The target is queuine tRNA-ribosyltransferase.

Target sequence: MPQLPVEKPNHLLGIGDLPSIEQAVVLGIDTFDSSHPTRCARHGLLFSNSGNVKILQTSYKNAFEPIDAECTCIVCTKYTKAYIHHLFKAHEITGLTLATIHNLHFMVQLMNNYRQRILNGEI

Starting minibinder: GFISRFLRLFRRYFKNKKKRIKLLIELLISAMRAKTKRERRSFRRFGRRLRRFARRRLRKLRKKKKKREDILDVFEINLLSSAIEDI

Predicted starting complex, target first:
């Protein structure tokens, strides 16, 4: 059964992908869930090119790599999945802040990627 | 204060994508570090102002049939200001 609860990521949206951005550009900003990246971040779902990271999973307790190896945000340049996992498990507000910065930076990078594809004639 | 300084710099650097994004992220970080309910409320109100500005500008750009890449610039402002509004 598909689940669409407000506090969980929408299975249909994935990571706030390029099709969702394209729809918002074509059909208008109202078709884009601009709260989705921050809602995901608050619940520990972090966007990554290699697949979303549910940071609360125990497998990340000792994962000493950034959320996304290709990401250049200040979170990925300074902190590991393990550190952010710890902050979430300890209910530290800093964890929410770092997750939010990362998810928003990731979305900005997706938009920049879309821009480059437009400029290169790919779409 | 901080919001007044942000508005001056934001208006000055609106056409410069790198500086605009840097300013918006700095505003977001400041909003998330707010310690009192009054401070958080002030940042949320300001986020709403920025989001309304972005939506109005987007409508104008679409009416003028501006390029998709220019529309994305305003879309980025809407995304970041919405995050500030939600703190």
């Amino acid at each position: 059964m598909p689940q669409l609860p407000v506090e969980k990521p929408n299975h249909l949206l994935g990571i706030g992908d390029l099709p969702s951005i394209e729809q918002a550009v074509v059909l208008g900003i109202d078709t884009f869930d601009s709260s989705h990246p921050t809602r995901c971040a608050r619940h520990g779902l972090l966007f990554s090119n290699s697949g979303n990271v549910k940071i609360l999973q125990t497998s990340y307790k000792n994962a000493f790599e950034p959320i996304d190896a290709e990401c250049t945000c200040i979170v990925c340049t300074k902190y590991t999945k393990a550190y952010i996992h710890h902050l979430f498990k300890a209910h530290e507000i800093t964890g929410l802040t770092l997750a939010t910065i990362h998810n928003l930076h990731f979305m900005v990078q997706l938009m920049n990627n879309y821009r480059q594809r437009i400029l290169n004639g790919e779409i | 204060g901080f919001i007044s300084r942000f508005l001056r710099l934001f208006r000055r650097y609106f056409k410069n994508k790198k500086k605009r994004i840097k300013l918006l992220i700095e505003l977001l970080i400041s909003a998330m570090r707010a310690k009192t309910k009054r401070e958080r409320r002030s940042f949320r109100r300001f986020g709403r102002r920025l989001r309304r500005f972005a939506r109005r500008r987007l409508r104008k750009l679409r009416k003028k049939k501006k390029k998709r890449e220019d529309i994305l610039d305003v879309f980025e402002i809407n995304l970041l200001s919405s995050a500030i509004e939600d703190i």

Nothing here was measured, and every structure and effect on binding is a computed prediction.

## Mutant 1: L72E

For L72E, predicted binding to the target was much lower than for the starting design. Leu72, on the binder's fourth helix, had packed against target Val25, Met111, Tyr114 and Arg115. With glutamate there, no reliable complex emerged. Burying a carboxylate among mostly nonpolar groups probably cost more than the nearby arginine could repay. The starting design remained the parent, the best design so far and the basis for the next swap.

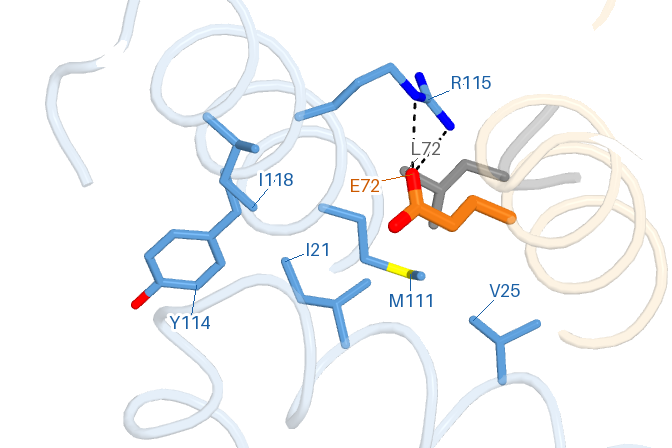
L72E, with the old side chain in gray, the new one in orange, and target residues including Val25, Met111, Tyr114 and Arg115 in blue. Dashes in these pictures mark polar contacts in a single prediction; the text follows the consensus of the predictions, so the two can differ.

## Mutant 2: L28F

L28F was likely a large improvement. Leu28, on the binder's second helix, had only grazed target Thr100 and Leu104, whereas phenylalanine packed against Thr97, Thr100 and Ile101. Nearby, binder Met32 traded target Thr100 for Ile93. The larger ring seems to have filled space along this target helix that leucine left open. This mutant became the parent.

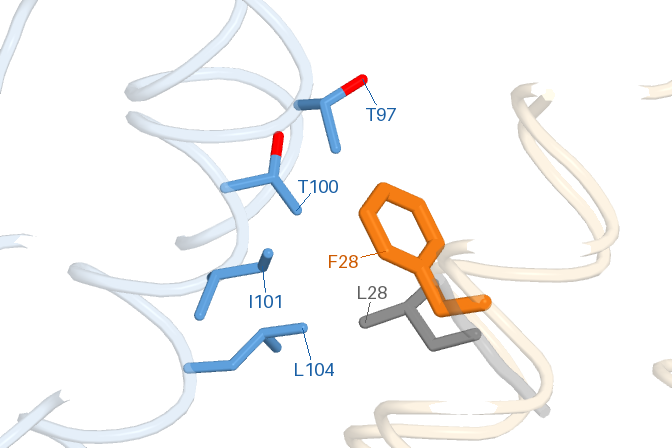
L28F beside target Thr97, Thr100, Ile101 and Leu104.

## Mutant 3: R68K

The R68K variant's affinity was estimated to be far below the parent's. Arg68, on the binder's fourth helix, had packed against target Ile118 and hydrogen-bonded to the backbone of Ile123. Lysine kept the charge and the packing but lost the hydrogen bond, which may have mattered in this setting. The swap was dropped.

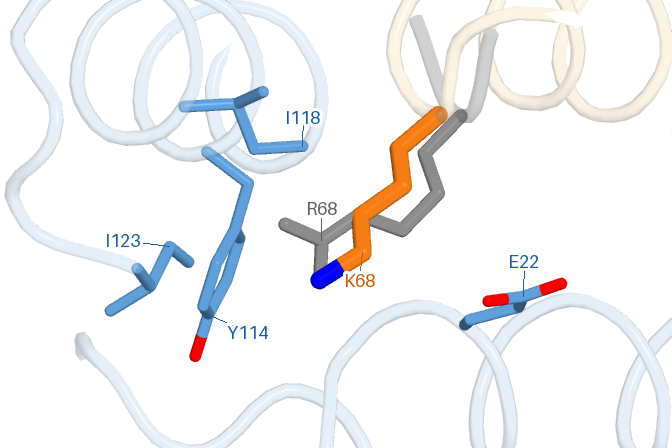
R68K with target Glu22, Tyr114, Ile118 and Ile123.

## Mutant 4: I21E + R68K

The predicted affinity conferred by I21E + R68K trailed that of the parent. Binder Ile21, on the second helix, had packed against target Val108. Glutamate kept that contact and added hydrogen bonds to His105 and Gln109. Lys68 formed a salt bridge with target Glu22 in place of arginine's contacts with Ile118 and Ile123. The setback was milder than with R68K alone, so the new polar contacts may have compensated in part, but neither swap was kept.

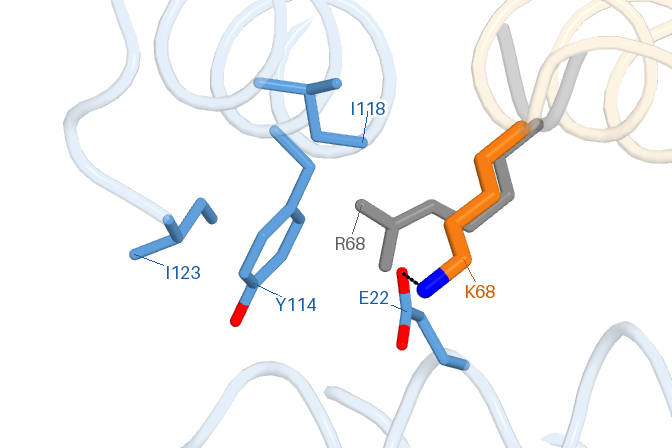
The R68K swap of this pair, with target Glu22, Tyr114, Ile118 and Ile123.

## Mutant 5: R51M + R68E

Introduced into the parent, R51M + R68E produced a large loss in predicted binding. Arg51, on the binder's third helix, had hydrogen-bonded to target Ser34, a role poorly suited to methionine. Glutamate at binder position 68 reversed the charge near target Glu22. The binder could not be placed with confidence, and the pair was discarded without revealing either swap's share of the loss.

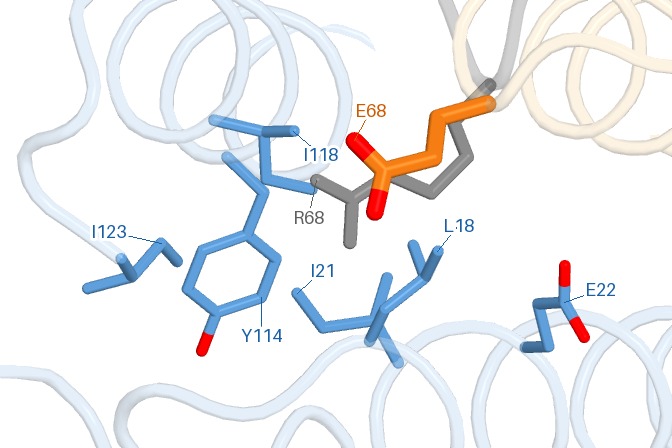
R68E near target Glu22, Tyr114, Ile118 and Ile123.

## Mutant 6: R68L

Applied to the parent, R68L was predicted to disfavor binding strongly. Leucine might seem a natural partner for target Ile118, but its side chain is shorter than arginine's and cannot hydrogen-bond to the Ile123 backbone. The modelled complex was too uncertain to show new contacts. Nonpolar character alone appeared insufficient here, and Arg68 stayed.

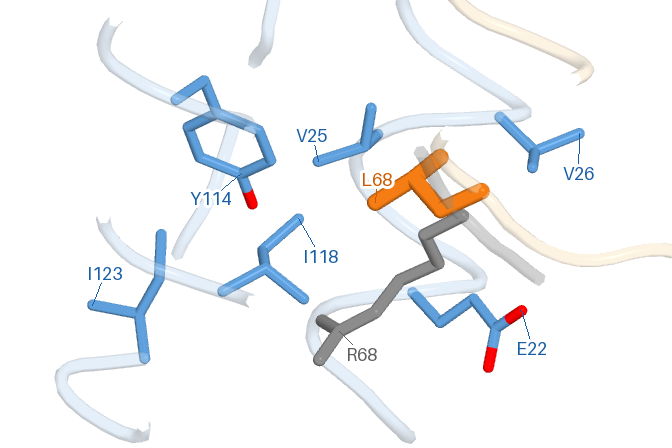
R68L with target Val25, Tyr114, Ile118 and Ile123.

## Mutant 7: E69P + E76Q

For E69P + E76Q, computed binding was much lower. Both positions lie on the binder's fourth helix. Glu69 had rested against target Arg115 and Leu119, while Glu76 had packed on Val108 and Met111 and formed a salt bridge with Arg115. No dependable binding geometry was found for the mutant. Proline can disrupt a helix and glutamine lacks the charge for a salt bridge, so either could have been responsible. Both were dropped.

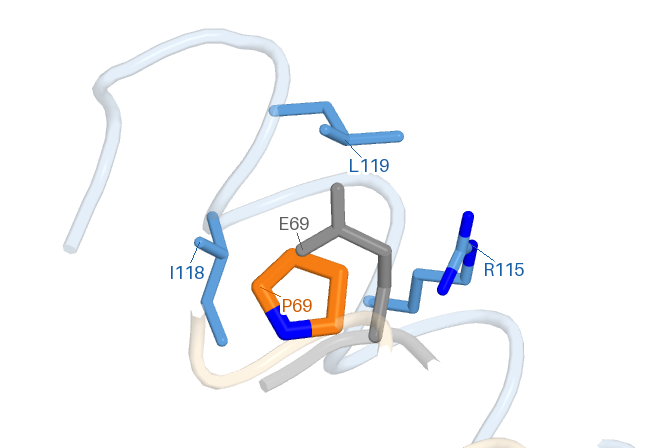
E69P beside target Arg115, Ile118 and Leu119.

## Mutant 8: R62S

R62S was likely a setback. From the binder's third helix, Arg62 had hydrogen-bonded to the backbone of target Leu27 and lain against Gly28. Serine made no lasting contact, presumably because it was too short to reach, and binder Phe75 also lost its packing on target Ile29. The parent was retained.

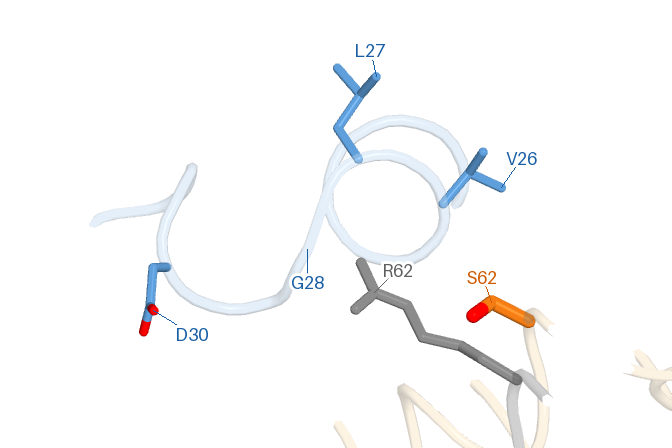
R62S with target Val26, Leu27, Gly28 and Asp30.

## Mutant 9: A54W

The A54W variant's affinity was estimated to be much lower than the parent's. Ala54, on the binder's third helix, had just brushed target Ile29, and tryptophan found no consistent partner on the target. The contacts do not explain so large a loss, although the bulky ring may have crowded the binder's own helices. Alanine was kept.

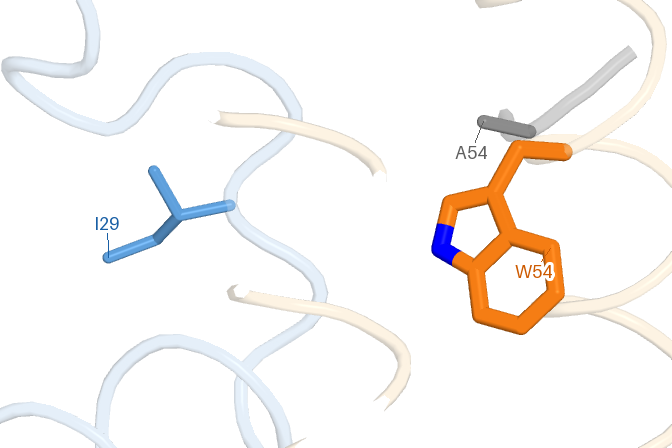
A54W near target Ile29.

## Mutant 10: R68E

The expected affinity conferred by R68E alone fell far short of the parent's. Glutamate packed on target Val25 and hydrogen-bonded to Tyr114, but gave up arginine's contacts with Ile118 and Ile123. Repulsion from target Glu22 may have added to the cost. The swap was discarded, having shown that a large predicted loss did not require the R51M of mutant 5.

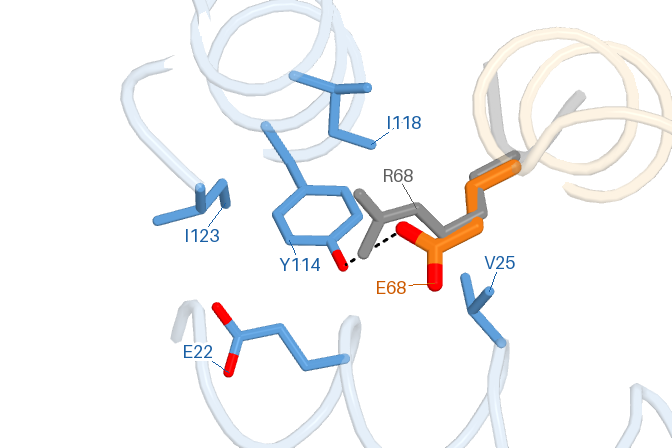
R68E with target Glu22, Val25, Tyr114, Ile118 and Ile123.

## Mutant 11: L72Q + V74A

Introduced into the parent, L72Q + V74A produced a steep drop in predicted binding. Binder Leu72 had sat among target Val25, Met111, Tyr114 and Arg115, whereas Val74, on the same helix, had hardly reached target Ile29. The mutant had no convincing docked structure and was set aside. Its resemblance to L72E suggests that position 72 tolerates polar groups poorly, though V74A may have contributed.

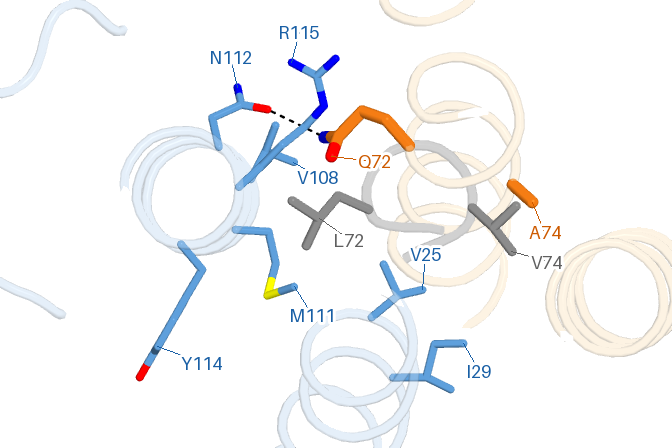
L72Q + V74A with target Val25, Ile29, Met111, Tyr114 and Arg115.

## Mutant 12: I29M + L79V

Applied to the parent, I29M + L79V disfavored binding in the prediction. Binder Ile29, on the second helix, had packed against target Ile101, which methionine only skimmed. On the fourth helix, Leu79 had contacted target Ser34, Pro37, Leu104 and Met107, and the shorter valine no longer reached Leu104. Both swaps thinned the nonpolar packing, so either could account for the result, and neither was carried forward.

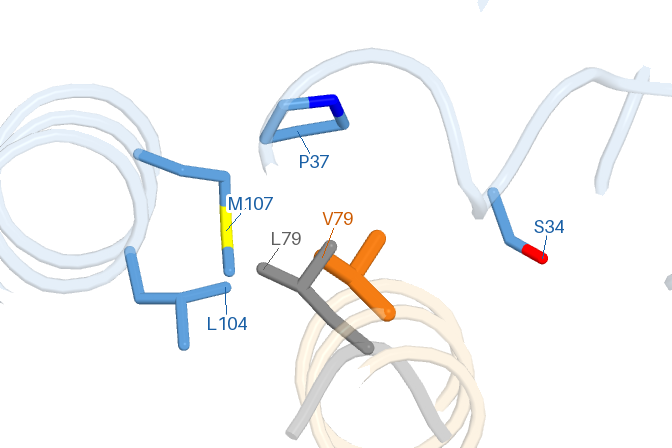
L79V with target Ser34, Pro37, Leu104 and Met107.

## Mutant 13: R62E

For R62E, modelled binding was lower. Glutamate made only glancing contact with target Val26, losing arginine's hydrogen bond to the Leu27 backbone and its packing on Gly28. As with serine, binder Phe75 slipped off target Ile29. Both results suggest that a long hydrogen-bond donor suited this stretch of target backbone, and Arg62 stayed.

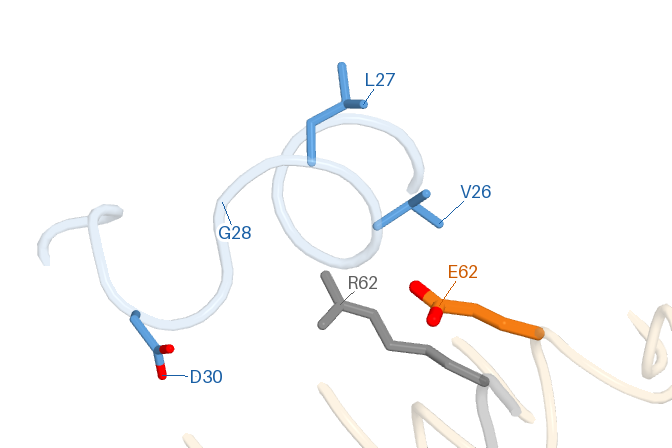
R62E with target Val26, Leu27, Gly28 and Asp30.

## Mutant 14: V74I

V74I was likely a setback. Binder Val74 had made marginal contact with target Ile29, and isoleucine, despite its extra carbon, made no persistent contact at all. The contacts offer no clear reason for the decline. The parent was unchanged.

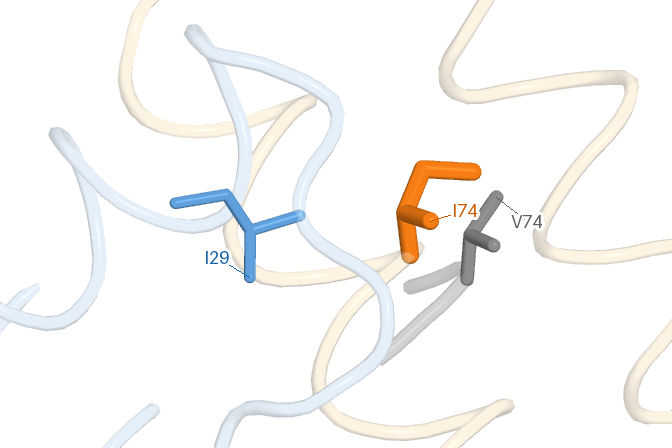
V74I near target Ile29.

## Mutant 15: R68K + F75L

The R68K + F75L variant's affinity was estimated to be higher than the parent's. Phe75, on the binder's fourth helix, had packed against target Ala24, Ile29, Phe32 and Met111, and leucine kept all but Ile29. Lys68 again lacked the hydrogen bond to target Ile123 but packed on Val25 and Ile118. Elsewhere, binder Leu79 gained contact with target Met111, and binder Arg62 hydrogen-bonded to the backbone of target Val26.

Since R68K alone had been a large predicted setback in the same parent, F75L appears to have made the difference, perhaps by letting the helix seat more comfortably. F75L was never tried alone, so its benefit might depend on the lysine. The double mutant became the parent.

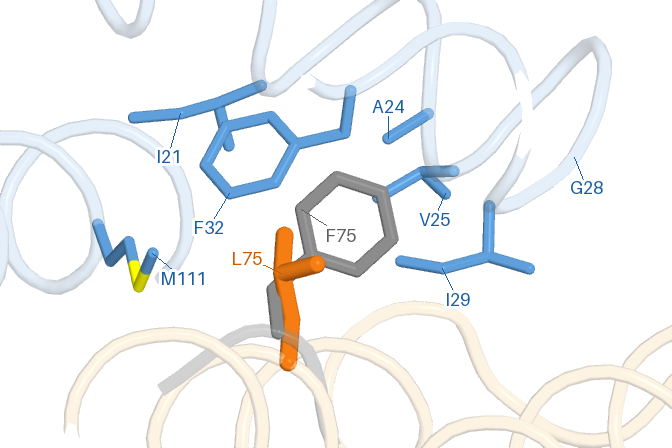
F75L among target Ala24, Val25, Ile29, Phe32 and Met111.

## Mutant 16: F28L

The predicted affinity conferred by F28L trailed the parent's by a wide margin. Returning binder position 28 to leucine exchanged the ring's packing on target Thr97, Thr100 and Ile101 for contact with Leu104. Binder Leu72 also lost touch with target Met111. This mirrored mutant 2 in a new background and strengthened the case that the site suits a larger side chain. Phe28 was retained.

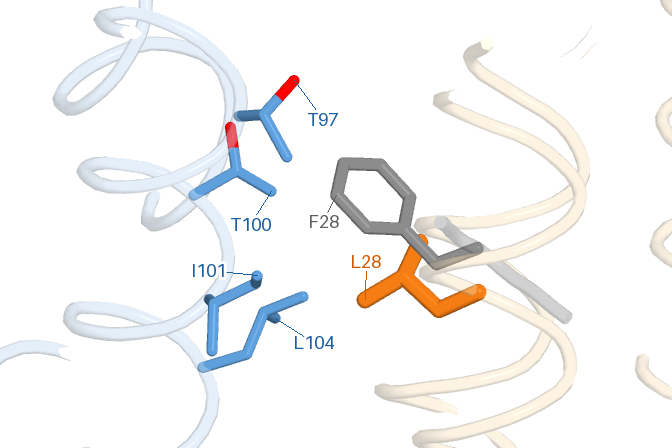
F28L beside target Thr97, Thr100, Ile101 and Leu104.

## Mutant 17: L80F

Introduced into the parent, L80F produced a gain in predicted binding. Leu80, on the binder's fourth helix, had packed against target Leu104, and phenylalanine extended that contact to Val108. Binder Val74, Leu75 and Asn78 also settled against target Ile29, while binder Arg55 left it and Lys68 left target Ile118. The ring probably covered the nonpolar face of the target helix more fully. This mutant became the parent.

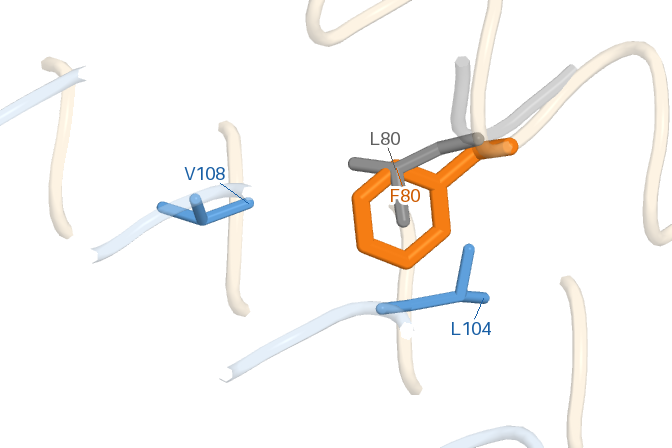
L80F against target Leu104 and Val108.

## Mutant 18: K17E + R62M

Applied to the parent, K17E + R62M was computed to disfavor binding strongly. Lys17, on the binder's second helix, had lain against the like-charged target Arg115. Glutamate formed a salt bridge there and hydrogen-bonded to Asn112. Binder Arg62, by now only loosely touching the target, gave way to a methionine packed on Val25 and Val26.

Those local changes looked attractive, but binder Lys68 and Leu72 lost target Val25, and binder Leu75 lost target Ala24. The fourth helix may have been displaced, though neither swap can be singled out as the cause. Both were dropped.

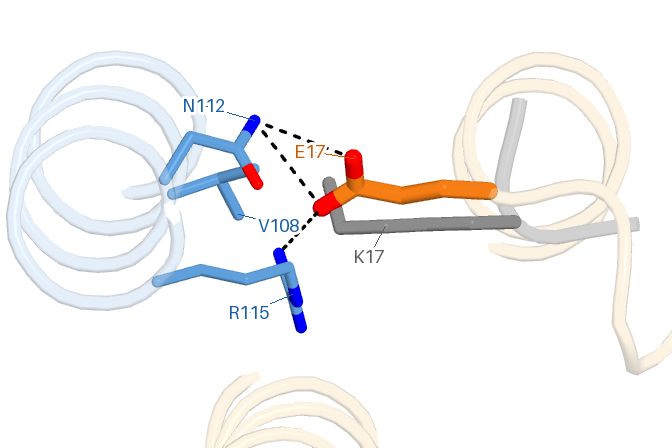
K17E with target Val108, Asn112 and Arg115.

## Mutant 19: M32D

For M32D, predicted binding was lower. Met32, on the binder's second helix, had packed against target Thr97. Aspartate kept that contact and added a hydrogen bond, but binder Phe28 lost its own contact with Thr97. The new bond probably did not repay the cost of placing a charge near target Ile93 and Leu96. Methionine stayed.

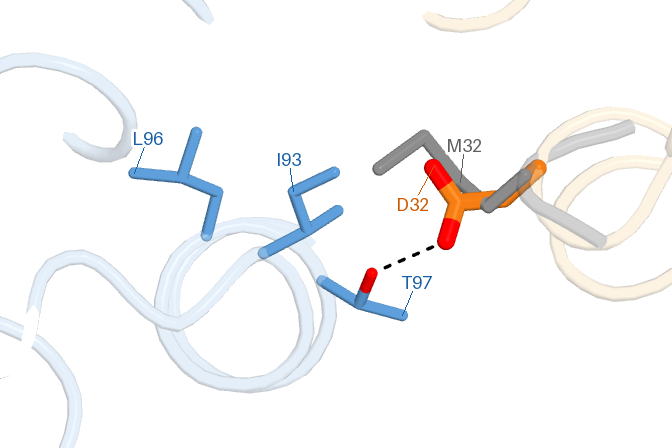
M32D with target Ile93, Leu96 and Thr97.

## The final design

The best design was mutant 17, carrying L28F + R68K + F75L + L80F. Its interface was modelled with confidence, and it was predicted to bind far better than the starting design.

Final sequence: GFISRFLRLFRRYFKNKKKRIKLLIELFISAMRAKTKRERRSFRRFGRRLRRFARRRLRKLRKKKKKKEDILDVLEINLFSSAIEDI

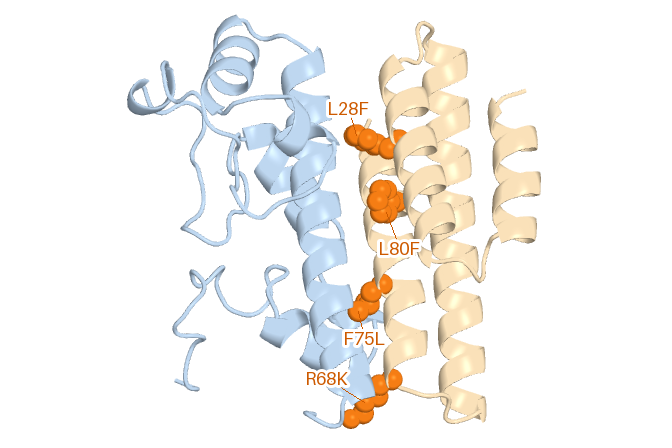
The final complex, with the target in pale blue, the binder in pale orange and the side chains that differ from the start as orange spheres.

## What the target wants

The predictions favored a nonpolar face on the binder's fourth helix, with side chains sized to each site. Leu72 packed against target Val25, Met111 and Tyr114, Leu75 against Ala24, Ile29, Phe32 and Met111, and Leu79 against Phe32, Pro37 and Met107. Phenylalanine was preferred to leucine at binder position 80, over target Leu104 and Val108, and most clearly at position 28 on the second helix, over target Thr97, Thr100 and Ile101. At position 75, the smaller leucine was favored, at least alongside Lys68.

Charged residues bordered this core. Binder Asp73 and Glu76 paired with target Arg115, binder Arg55 with target Asp30, and binder Asp86 with target Arg42, although none was tested alone. Long, basic side chains fared best at binder positions 62 and 68, with lysine at 68 favored only together with Leu75.

The predictions argued against polar residues at binder position 72, acidic ones at 32, 62 and 68, serine at 62, leucine at 68, and extra bulk at 54 and 74. A new hydrogen bond or salt bridge was a poor guide by itself, and was best judged by whether the surrounding packing survived.